# Residue replacements in a minibinder against a Streptomyces Hsp90 activator homologue

The target was the Activator of Hsp90 ATPase homologue 1/2-like C-terminal domain-containing protein from Streptomyces.

Target sequence: MPIAHGTGERRDGDHWLLHFAPHLAEAYETVWQALTTPEGLRGWLAEAEVLERHLGGAVALRWLTGPGRLYSGRVTAWDVERVAEYTLAEHGRIRFHLEPLGTDSTLIRFTNERQGSEADLPAGLAGWHEHFLLLESYLSGTPADWPAWTDTRRTALRTQYE

Starting binder sequence: MSLRERDLEQGKEQVVKYALDNLEAMTEEGFEALVRDNMSPESYRLLLADALELWRRELRRRGR

Predicted starting complex, target first:
Amino acid sequence: MPIAHGTGERRDGDHWLLHFAPHLAEAYETVWQALTTPEGLRGWLAEAEVLERHLGGAVALRWLTGPGRLYSGRVTAWDVERVAEYTLAEHGRIRFHLEPLGTDSTLIRFTNERQGSEADLPAGLAGWHEHFLLLESYLSGTPADWPAWTDTRRTALRTQYE
Amino acid sequence: MSLRERDLEQGKEQVVKYALDNLEAMTEEGFEALVRDNMSPESYRLLLADALELWRRELRRRGR
């Protein structure tokens, strides 16, 4: 099933709220592990150099789709198997809210509240869309192979959001 | 106690501790918003009353 296109909502000036709602063919407990463990996160999103799994815990994520810059912040919401939120420098507030749709099906209500110009919006949406496709692959047994990752799909997605 | 019930109990204790340790002044309305923002709507409904009671009790115990 293709990942539904996300949307962007202007909040105030250069402050944006990005939305996605991927439907995943996995139990919410499995999805939770993918979002909240270093092993899980590395399979689709970022290398977690620090992840203290509680409200107020430290978090530091390194994206492997670029030069490997480390982004630090805090866990700003933590409701086990329901809500995880990481608020990081530059990436902003990243919130995952899990809704079970059945024993082997989960909806993520995703938001990312961040700073950026309107011109940055297609790149932001394409980035998250690419990562949700990687999440889908991770959950079906194919973790991201970061050395082999190329920007081809993300660039095509960016065109779709422009 | 089920895993879900254990997680809810730990979530209640965690949000109360976070409020006490990290927020110098907070109204009851502010604390309710913290619980709402931290949790799913289901968890919020299940936990709010107990979290408020625990938070009030801990404020009294700490002389705040």
């Amino acid at each position: 099933m293709p990942i539904a296109h996300g949307t962007g909502e202007r909040r105030d000036g250069d402050h944006w709220l990005l939305h996605f709602a991927p439907h995943l063919a996995e139990a919410y407990e499995t999805v939770w592990q993918a979002l909240t463990t270093p092993e899980g996160l590395r399979g689709w999103l970022a290398e977690a150099e620090v992840l203290e799994r509680h409200l107020g815990g430290a978090v530091a994520l390194r994206w492997l789709t670029g030069p490997g810059r480390l982004y630090s912040g805090r866990v700003t919401a933590w409701d086990v198997e329901r809500v995880a939120e990481y608020t990081l420098a530059e990436h902003g507030r990243i919130r995952f809210h899990l809704e079970p749709l059945g024993t082997d099906s989960t909806l993520i209500r995703f938001t990312n509240e961040r700073q950026g110009s309107e011109a940055d919006l297609p790149a932001g949406l394409a980035g998250w869309h690419e990562h949700f496709l990687l999440l889908e692959s991770y959950l079906s047994g194919t973790p991201a192979d970061w050395p082999a990752w190329t920007d081809t799909r993300r660039t095509a997605l960016r065109t779709q959001y422009e | 106690m089920s895993l879900r019930e254990r997680d809810l109990e730990q979530g209640k204790e965690q949000v109360v501790k976070y409020a006490l340790d990290n927020l110098e002044a907070m109204t009851e309305e502010g604390f309710e918003a913290l619980v709402r923002d931290n949790m799913s709507p289901e968890s919020y409904r299940l936990l709010l009353a107990d979290a408020l009671e625990l938070w009030r009790r801990e404020l009294r115990r700490r002389g705040r």

All structures and binding outcomes described here were predicted by computation, and none was measured.

(1) The starting binder served as the template for a mutant with glutamate in place of Asp7 and leucine in place of Met39. Asp7, in helix 1, had touched target Val80 near Glu81, while loop residue Met39 lay against target Asp79. Predicted binding was much weaker. The mutant could not be placed reliably, so contacts offered no explanation.

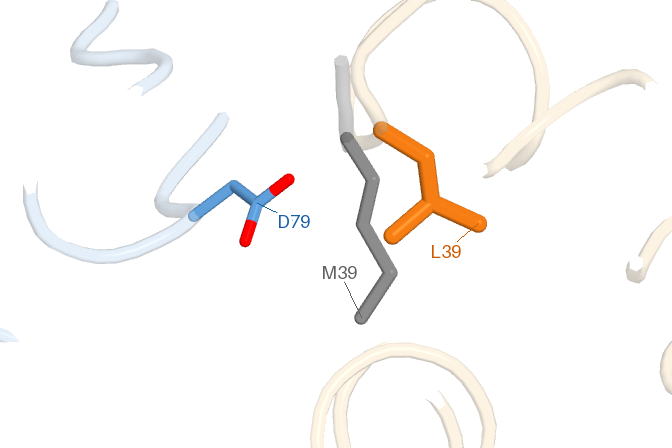
Leucine (orange) in place of Met39 (gray), with target Asp79 (blue). Dashes in these pictures mark polar contacts in a single prediction; the discussion ignores those that don't recur across predictions.

(2) Valine was put in place of both Asp7, beside target Val80, and Tyr18, whose ring extended from helix 1 onto target Leu55 and Gly56. Predicted affinity was far lower. No dependable complex emerged, and valine may have been too short to cover the Leu55 loop.

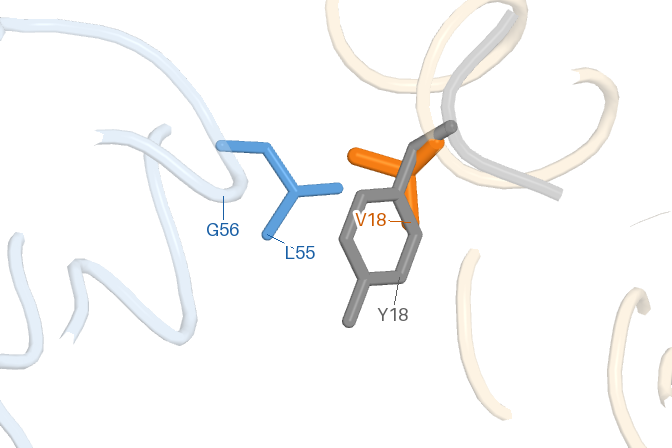
Valine in place of Tyr18, overlaid on the template, with target Leu55 and Gly56.

(3) This mutant carried tryptophan in place of Tyr18 and alanine in place of Ser43. The tyrosine had covered target Leu55, and the serine, in helix 3, had hydrogen-bonded to target Asp79. The pair gave much weaker predicted binding and an uncertain pose. Either the bulkier ring or the missing serine hydroxyl could have been responsible.

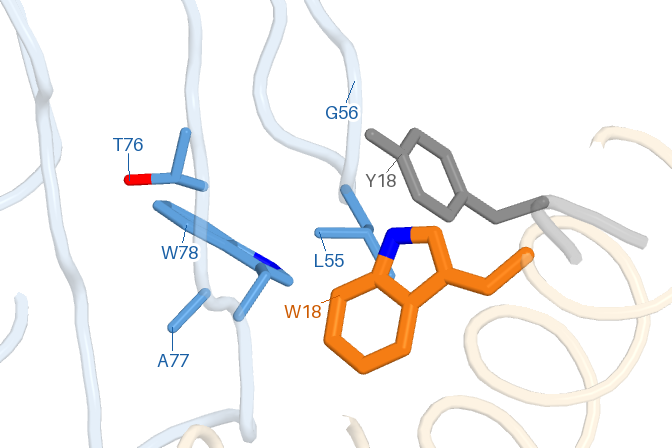
Tryptophan in place of Tyr18, overlaid on the template, near target Leu55, Gly56 and Trp78.

(4) Threonine stood in place of Ser40, and leucine in place of Pro41. The loop serine had hydrogen-bonded to target Asp79 through both backbone and side chain, while the proline met target His97. Predicted affinity was much lower, with no reliable placement. Branching at position 40 or loss of the rigid proline may have disturbed the entry into helix 3.

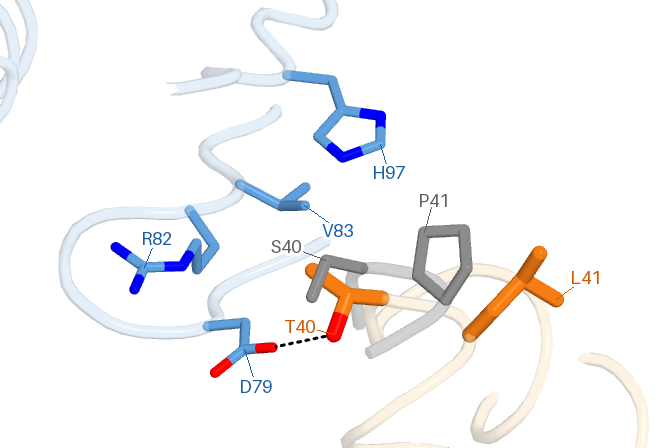
Threonine and leucine in place of Ser40 and Pro41, with target Asp79, Arg82 and His97.

(5) Glutamate in place of Arg4 was combined with tryptophan in place of Glu42. Both old residues had met target Arg82, Arg4 from helix 1 despite their like charges, and Glu42 from helix 3 through a salt bridge. Binding was predicted to be far weaker. The arrangement was unresolved, but losing the bridge may have outweighed any relief of repulsion.

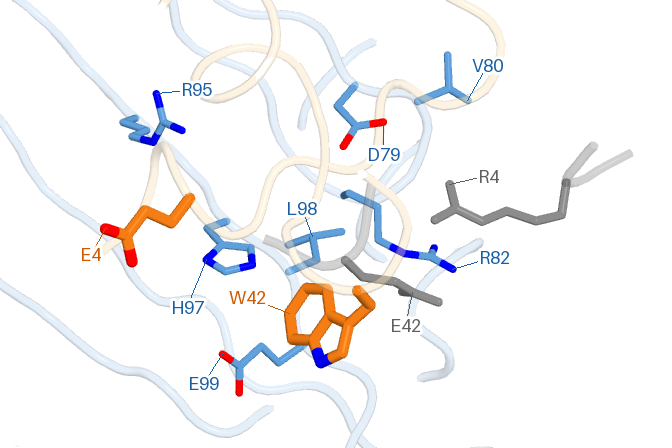
Glutamate and tryptophan in place of Arg4 and Glu42, overlaid on the template, near target Asp79, Arg82 and His97.

(6) Histidine was introduced in place of Arg36, a helix 2 residue without a steady target partner, and lysine in place of Glu42, the partner of target Arg82. Much lower predicted affinity followed. No trustworthy pose was found, although lysine would plausibly repel the arginine that glutamate had attracted.

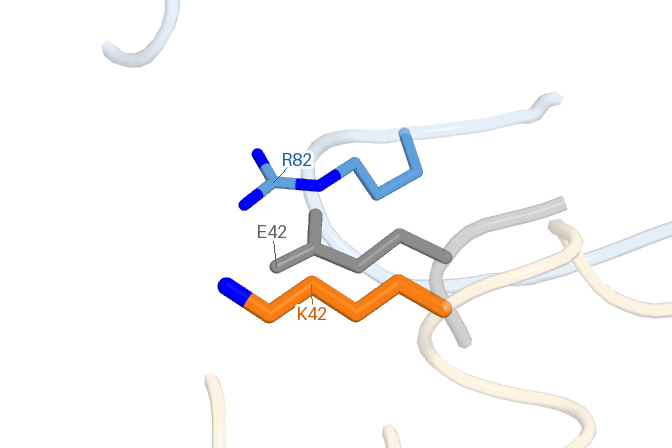
Lysine in place of Glu42, with target Arg82.

(7) Valine in place of Asp7, next to target Val80, accompanied leucine in place of Tyr18, next to target Leu55 and Gly56. Predicted binding was far weaker, and the new contacts were indeterminate. Leucine, though hydrophobic, may have been a poor substitute for a flat ring, but the valine could equally have caused the loss.

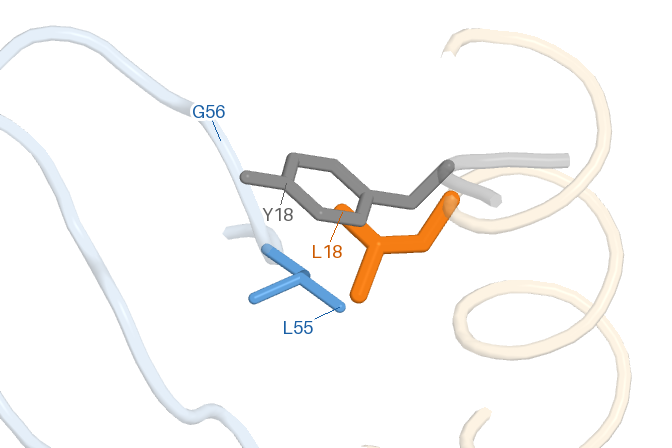
Leucine in place of Tyr18, overlaid on the template, with target Leu55 and Gly56.

(8) The next mutant had tyrosine in place of Asp37 and arginine in place of Glu42. The backbone of Asp37, in helix 2, had hydrogen-bonded to target Arg95, and Glu42 had paired with target Arg82. Affinity was predicted to be much lower. The binder found no settled position, perhaps because removing two acids and adding a base suited these arginines poorly.

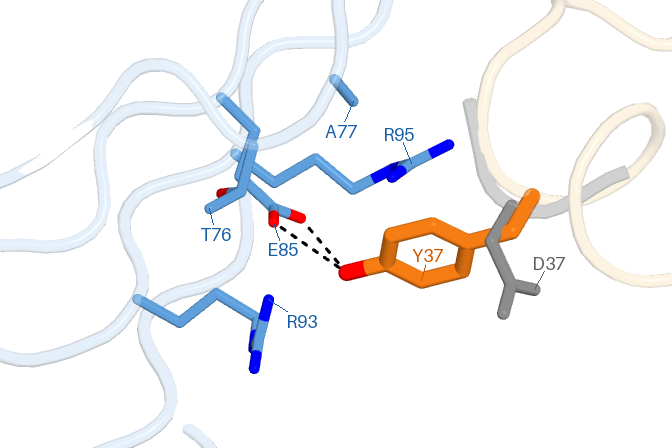
Tyrosine in place of Asp37, near target Glu85, Arg93 and Arg95.

(9) Valine in place of Asp7, the neighbour of target Val80, was paired with isoleucine in place of Asn38. From the end of helix 2, Asn38 had touched target Leu55 and hydrogen-bonded to the backbone of target Trp78. Predicted binding was much weaker. No reliable complex was obtained, and the loss of polarity at either site may have contributed.

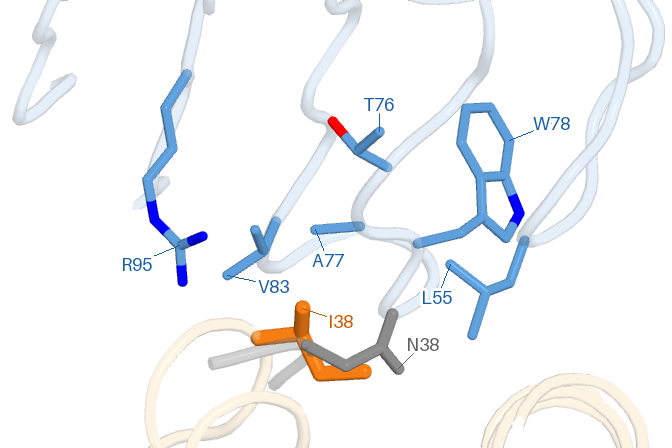
Isoleucine in place of Asn38, overlaid on the template, near target Leu55, Ala77 and Trp78.

(10) The template, still the starting binder, received threonine in place of Asn38 and glutamine in place of Met39. Asn38 had contacted target Leu55 and Trp78, and Met39 target Asp79. Predicted affinity was much higher, and this mutant became the template. Thr38 nestled against target Leu55 and Ala77 and formed a backbone-to-backbone hydrogen bond with Trp78. Gln39 kept the Asp79 contact and also bonded to the Trp78 backbone, although binder Val15 lost touch with Leu55. Closer pairing with this target strand probably explained the gain, but neither replacement was tested alone.

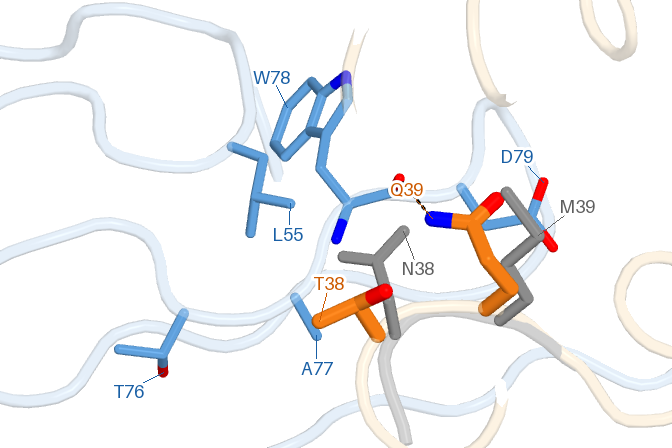
Threonine and glutamine in place of Asn38 and Met39, with target Leu55, Ala77, Trp78 and Asp79.

(11) Phenylalanine was set in place of Tyr18, over target Leu55 and Gly56, and glutamate in place of Pro41, against target His97. Predicted binding was weaker. Phe18 preserved the ring's contacts, whereas Glu41 had no lasting partner. This suggested that losing the proline was the costlier change, though the tyrosine hydroxyl may also have mattered.

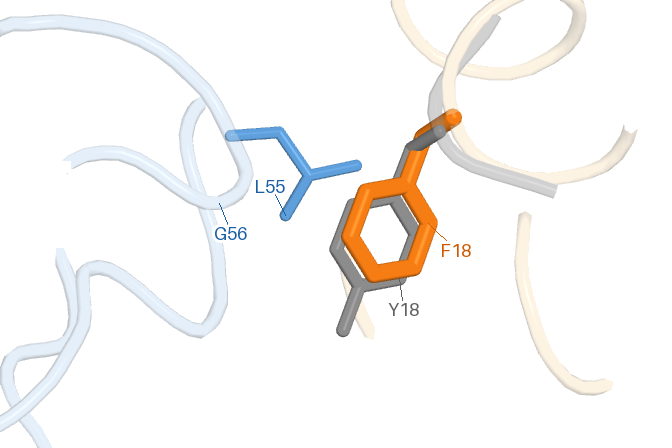
Phenylalanine in place of Tyr18, with target Leu55 and Gly56.

(12) Methionine in place of Gln14 came with histidine in place of Ser43. Gln14, in helix 1, had hydrogen-bonded to the backbones of target Leu55 and Trp78, and Ser43 to target Asp79. The mutant had far lower predicted affinity and no dependable pose. Histidine may have been too large for the serine's place beside Asp79, although its effect was not isolated.

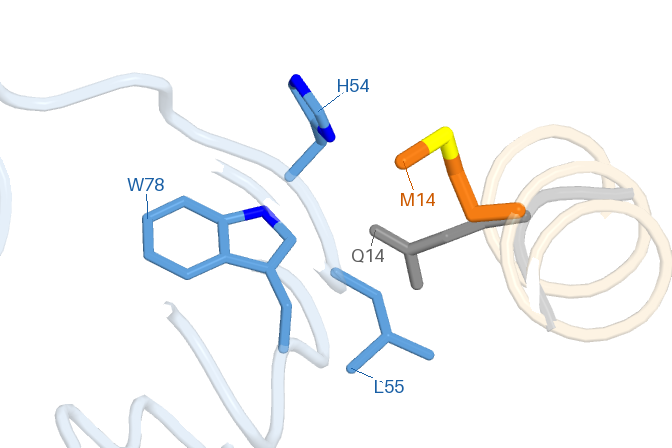
Methionine in place of Gln14, overlaid on the template, with target His54, Leu55 and Trp78.

(13) Lysine was tried in place of Asp7, near target Val80 and Glu81, with serine in place of Asp37, whose backbone bonded to target Arg95. Predicted binding proved much weaker. The pose was uncertain, and the earlier contacts did not explain the loss, since lysine might have complemented Glu81 and serine could have kept a backbone bond.

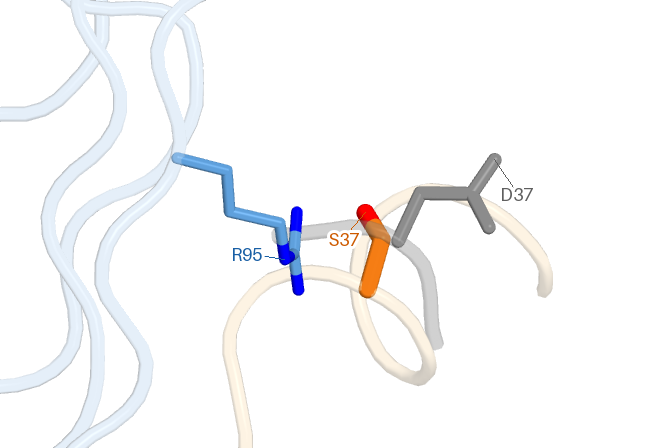
Serine in place of Asp37, overlaid on the template, with target Arg95.

(14) Asparagine in place of Asp7 was joined by aspartate in place of Ala25. Asp7 had rested on target Val80 close to the like-charged Glu81, while Ala25 lay in a loop without steady target contact. Predicted affinity was higher, and both replacements entered the template. Asn7 retained the Val80 contact, and Asp25 gained no partner. Removing the charge while preserving size and polarity plausibly eased repulsion, although an indirect effect of Asp25 remained possible.

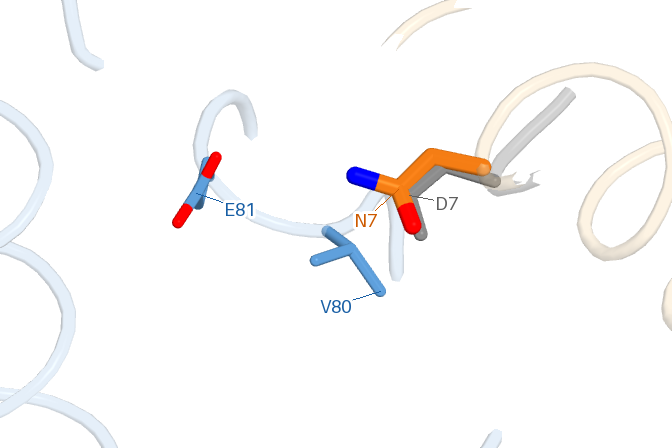
Asparagine in place of Asp7, with target Val80 and Glu81.

(15) This mutant bore histidine in place of Arg4, which by then formed a salt bridge with target Asp79, and arginine in place of Tyr18, which covered target Leu55 and Gly56. Far weaker binding was predicted. His4 made no persistent contact, Arg18 reached only Leu55, and binder Gln14 no longer leaned on target Trp78. The lost bridge and reduced packing probably both contributed.

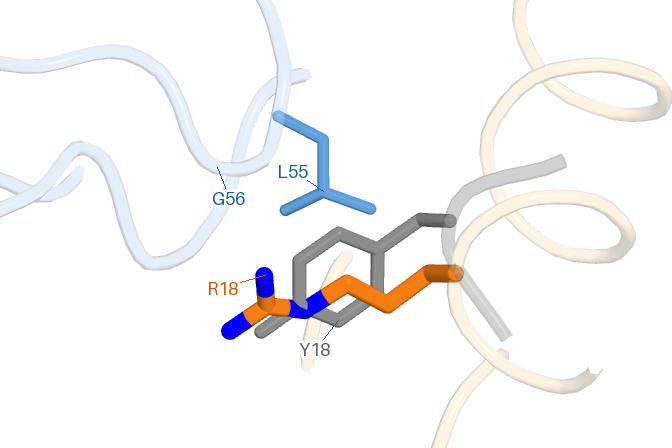
Arginine in place of Tyr18, with target Leu55 and Gly56.

(16) Helix 1 received lysine in place of Leu3 and methionine in place of Gln14. Leu3 had only grazed target Glu81, while Gln14 had touched target Leu55 and Trp78 and bonded to their backbones. Predicted binding was stronger, and both replacements were kept. Lys3 formed salt bridges with target Glu29 and Glu81, and Met14 lay against target His54, Leu55 and Trp78 without the former hydrogen bonds. Because the same methionine had fared poorly alongside His43, its partner replacement probably mattered, with the new charge pairs a likely source of this gain.

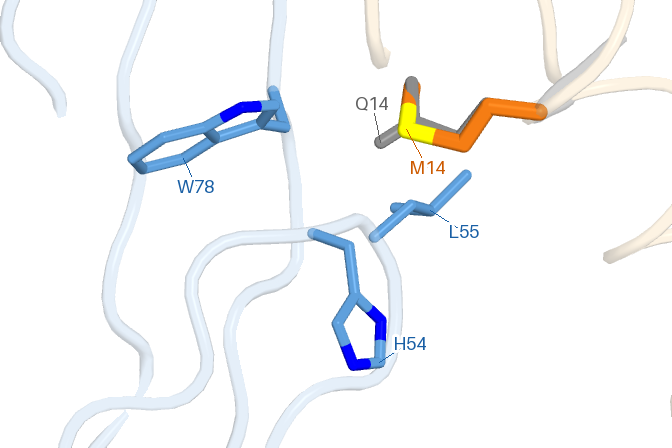
Methionine in place of Gln14, with target His54, Leu55 and Trp78.

Mutant 16 was the best design overall, with much higher predicted affinity than the starting binder. It carried Lys3, Asn7, Met14, Asp25, Thr38 and Gln39, and its interface was modelled with confidence.

Final binder sequence: MSKRERNLEQGKEMVVKYALDNLEDMTEEGFEALVRDTQSPESYRLLLADALELWRRELRRRGR

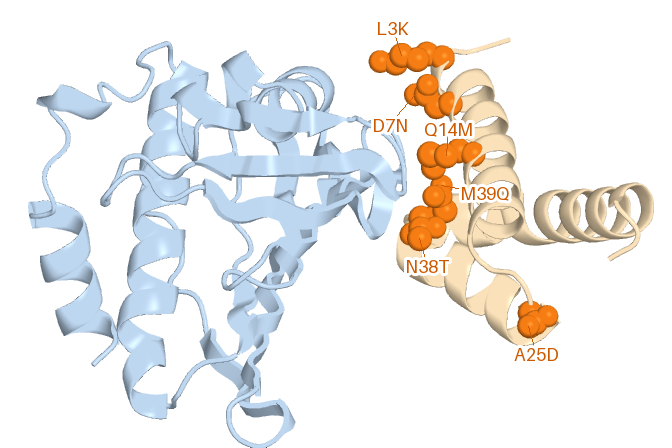
The final complex, with the target pale blue, the binder pale orange and side chains that differ from the start as orange spheres.

The predictions favored a binder that followed the target strand from Ala77 to Asp79 with polar residues: threonine at 38, glutamine at 39 and small serines at 40 and 43. Alongside these, binder Pro41 met target His97, and the backbone of binder Asp37 held target Arg95. In helix 1, they favored positive residues at 3 and 4 for target Glu29, Glu81 and Asp79, neutral asparagine at 7 beside target Val80, and methionine at 14 with tyrosine at 18 around target Leu55.

The predictions disfavored mutants that replaced Arg4, Tyr18, Asp37, Ser40, Pro41 or Ser43, or that put glutamate, valine or lysine at 7 or isoleucine at 38. Bulky or positive residues in place of Glu42 also accompanied losses, although its salt bridge was absent from the final interface. Since every mutant carried two replacements, these preferences for individual positions remained inferences.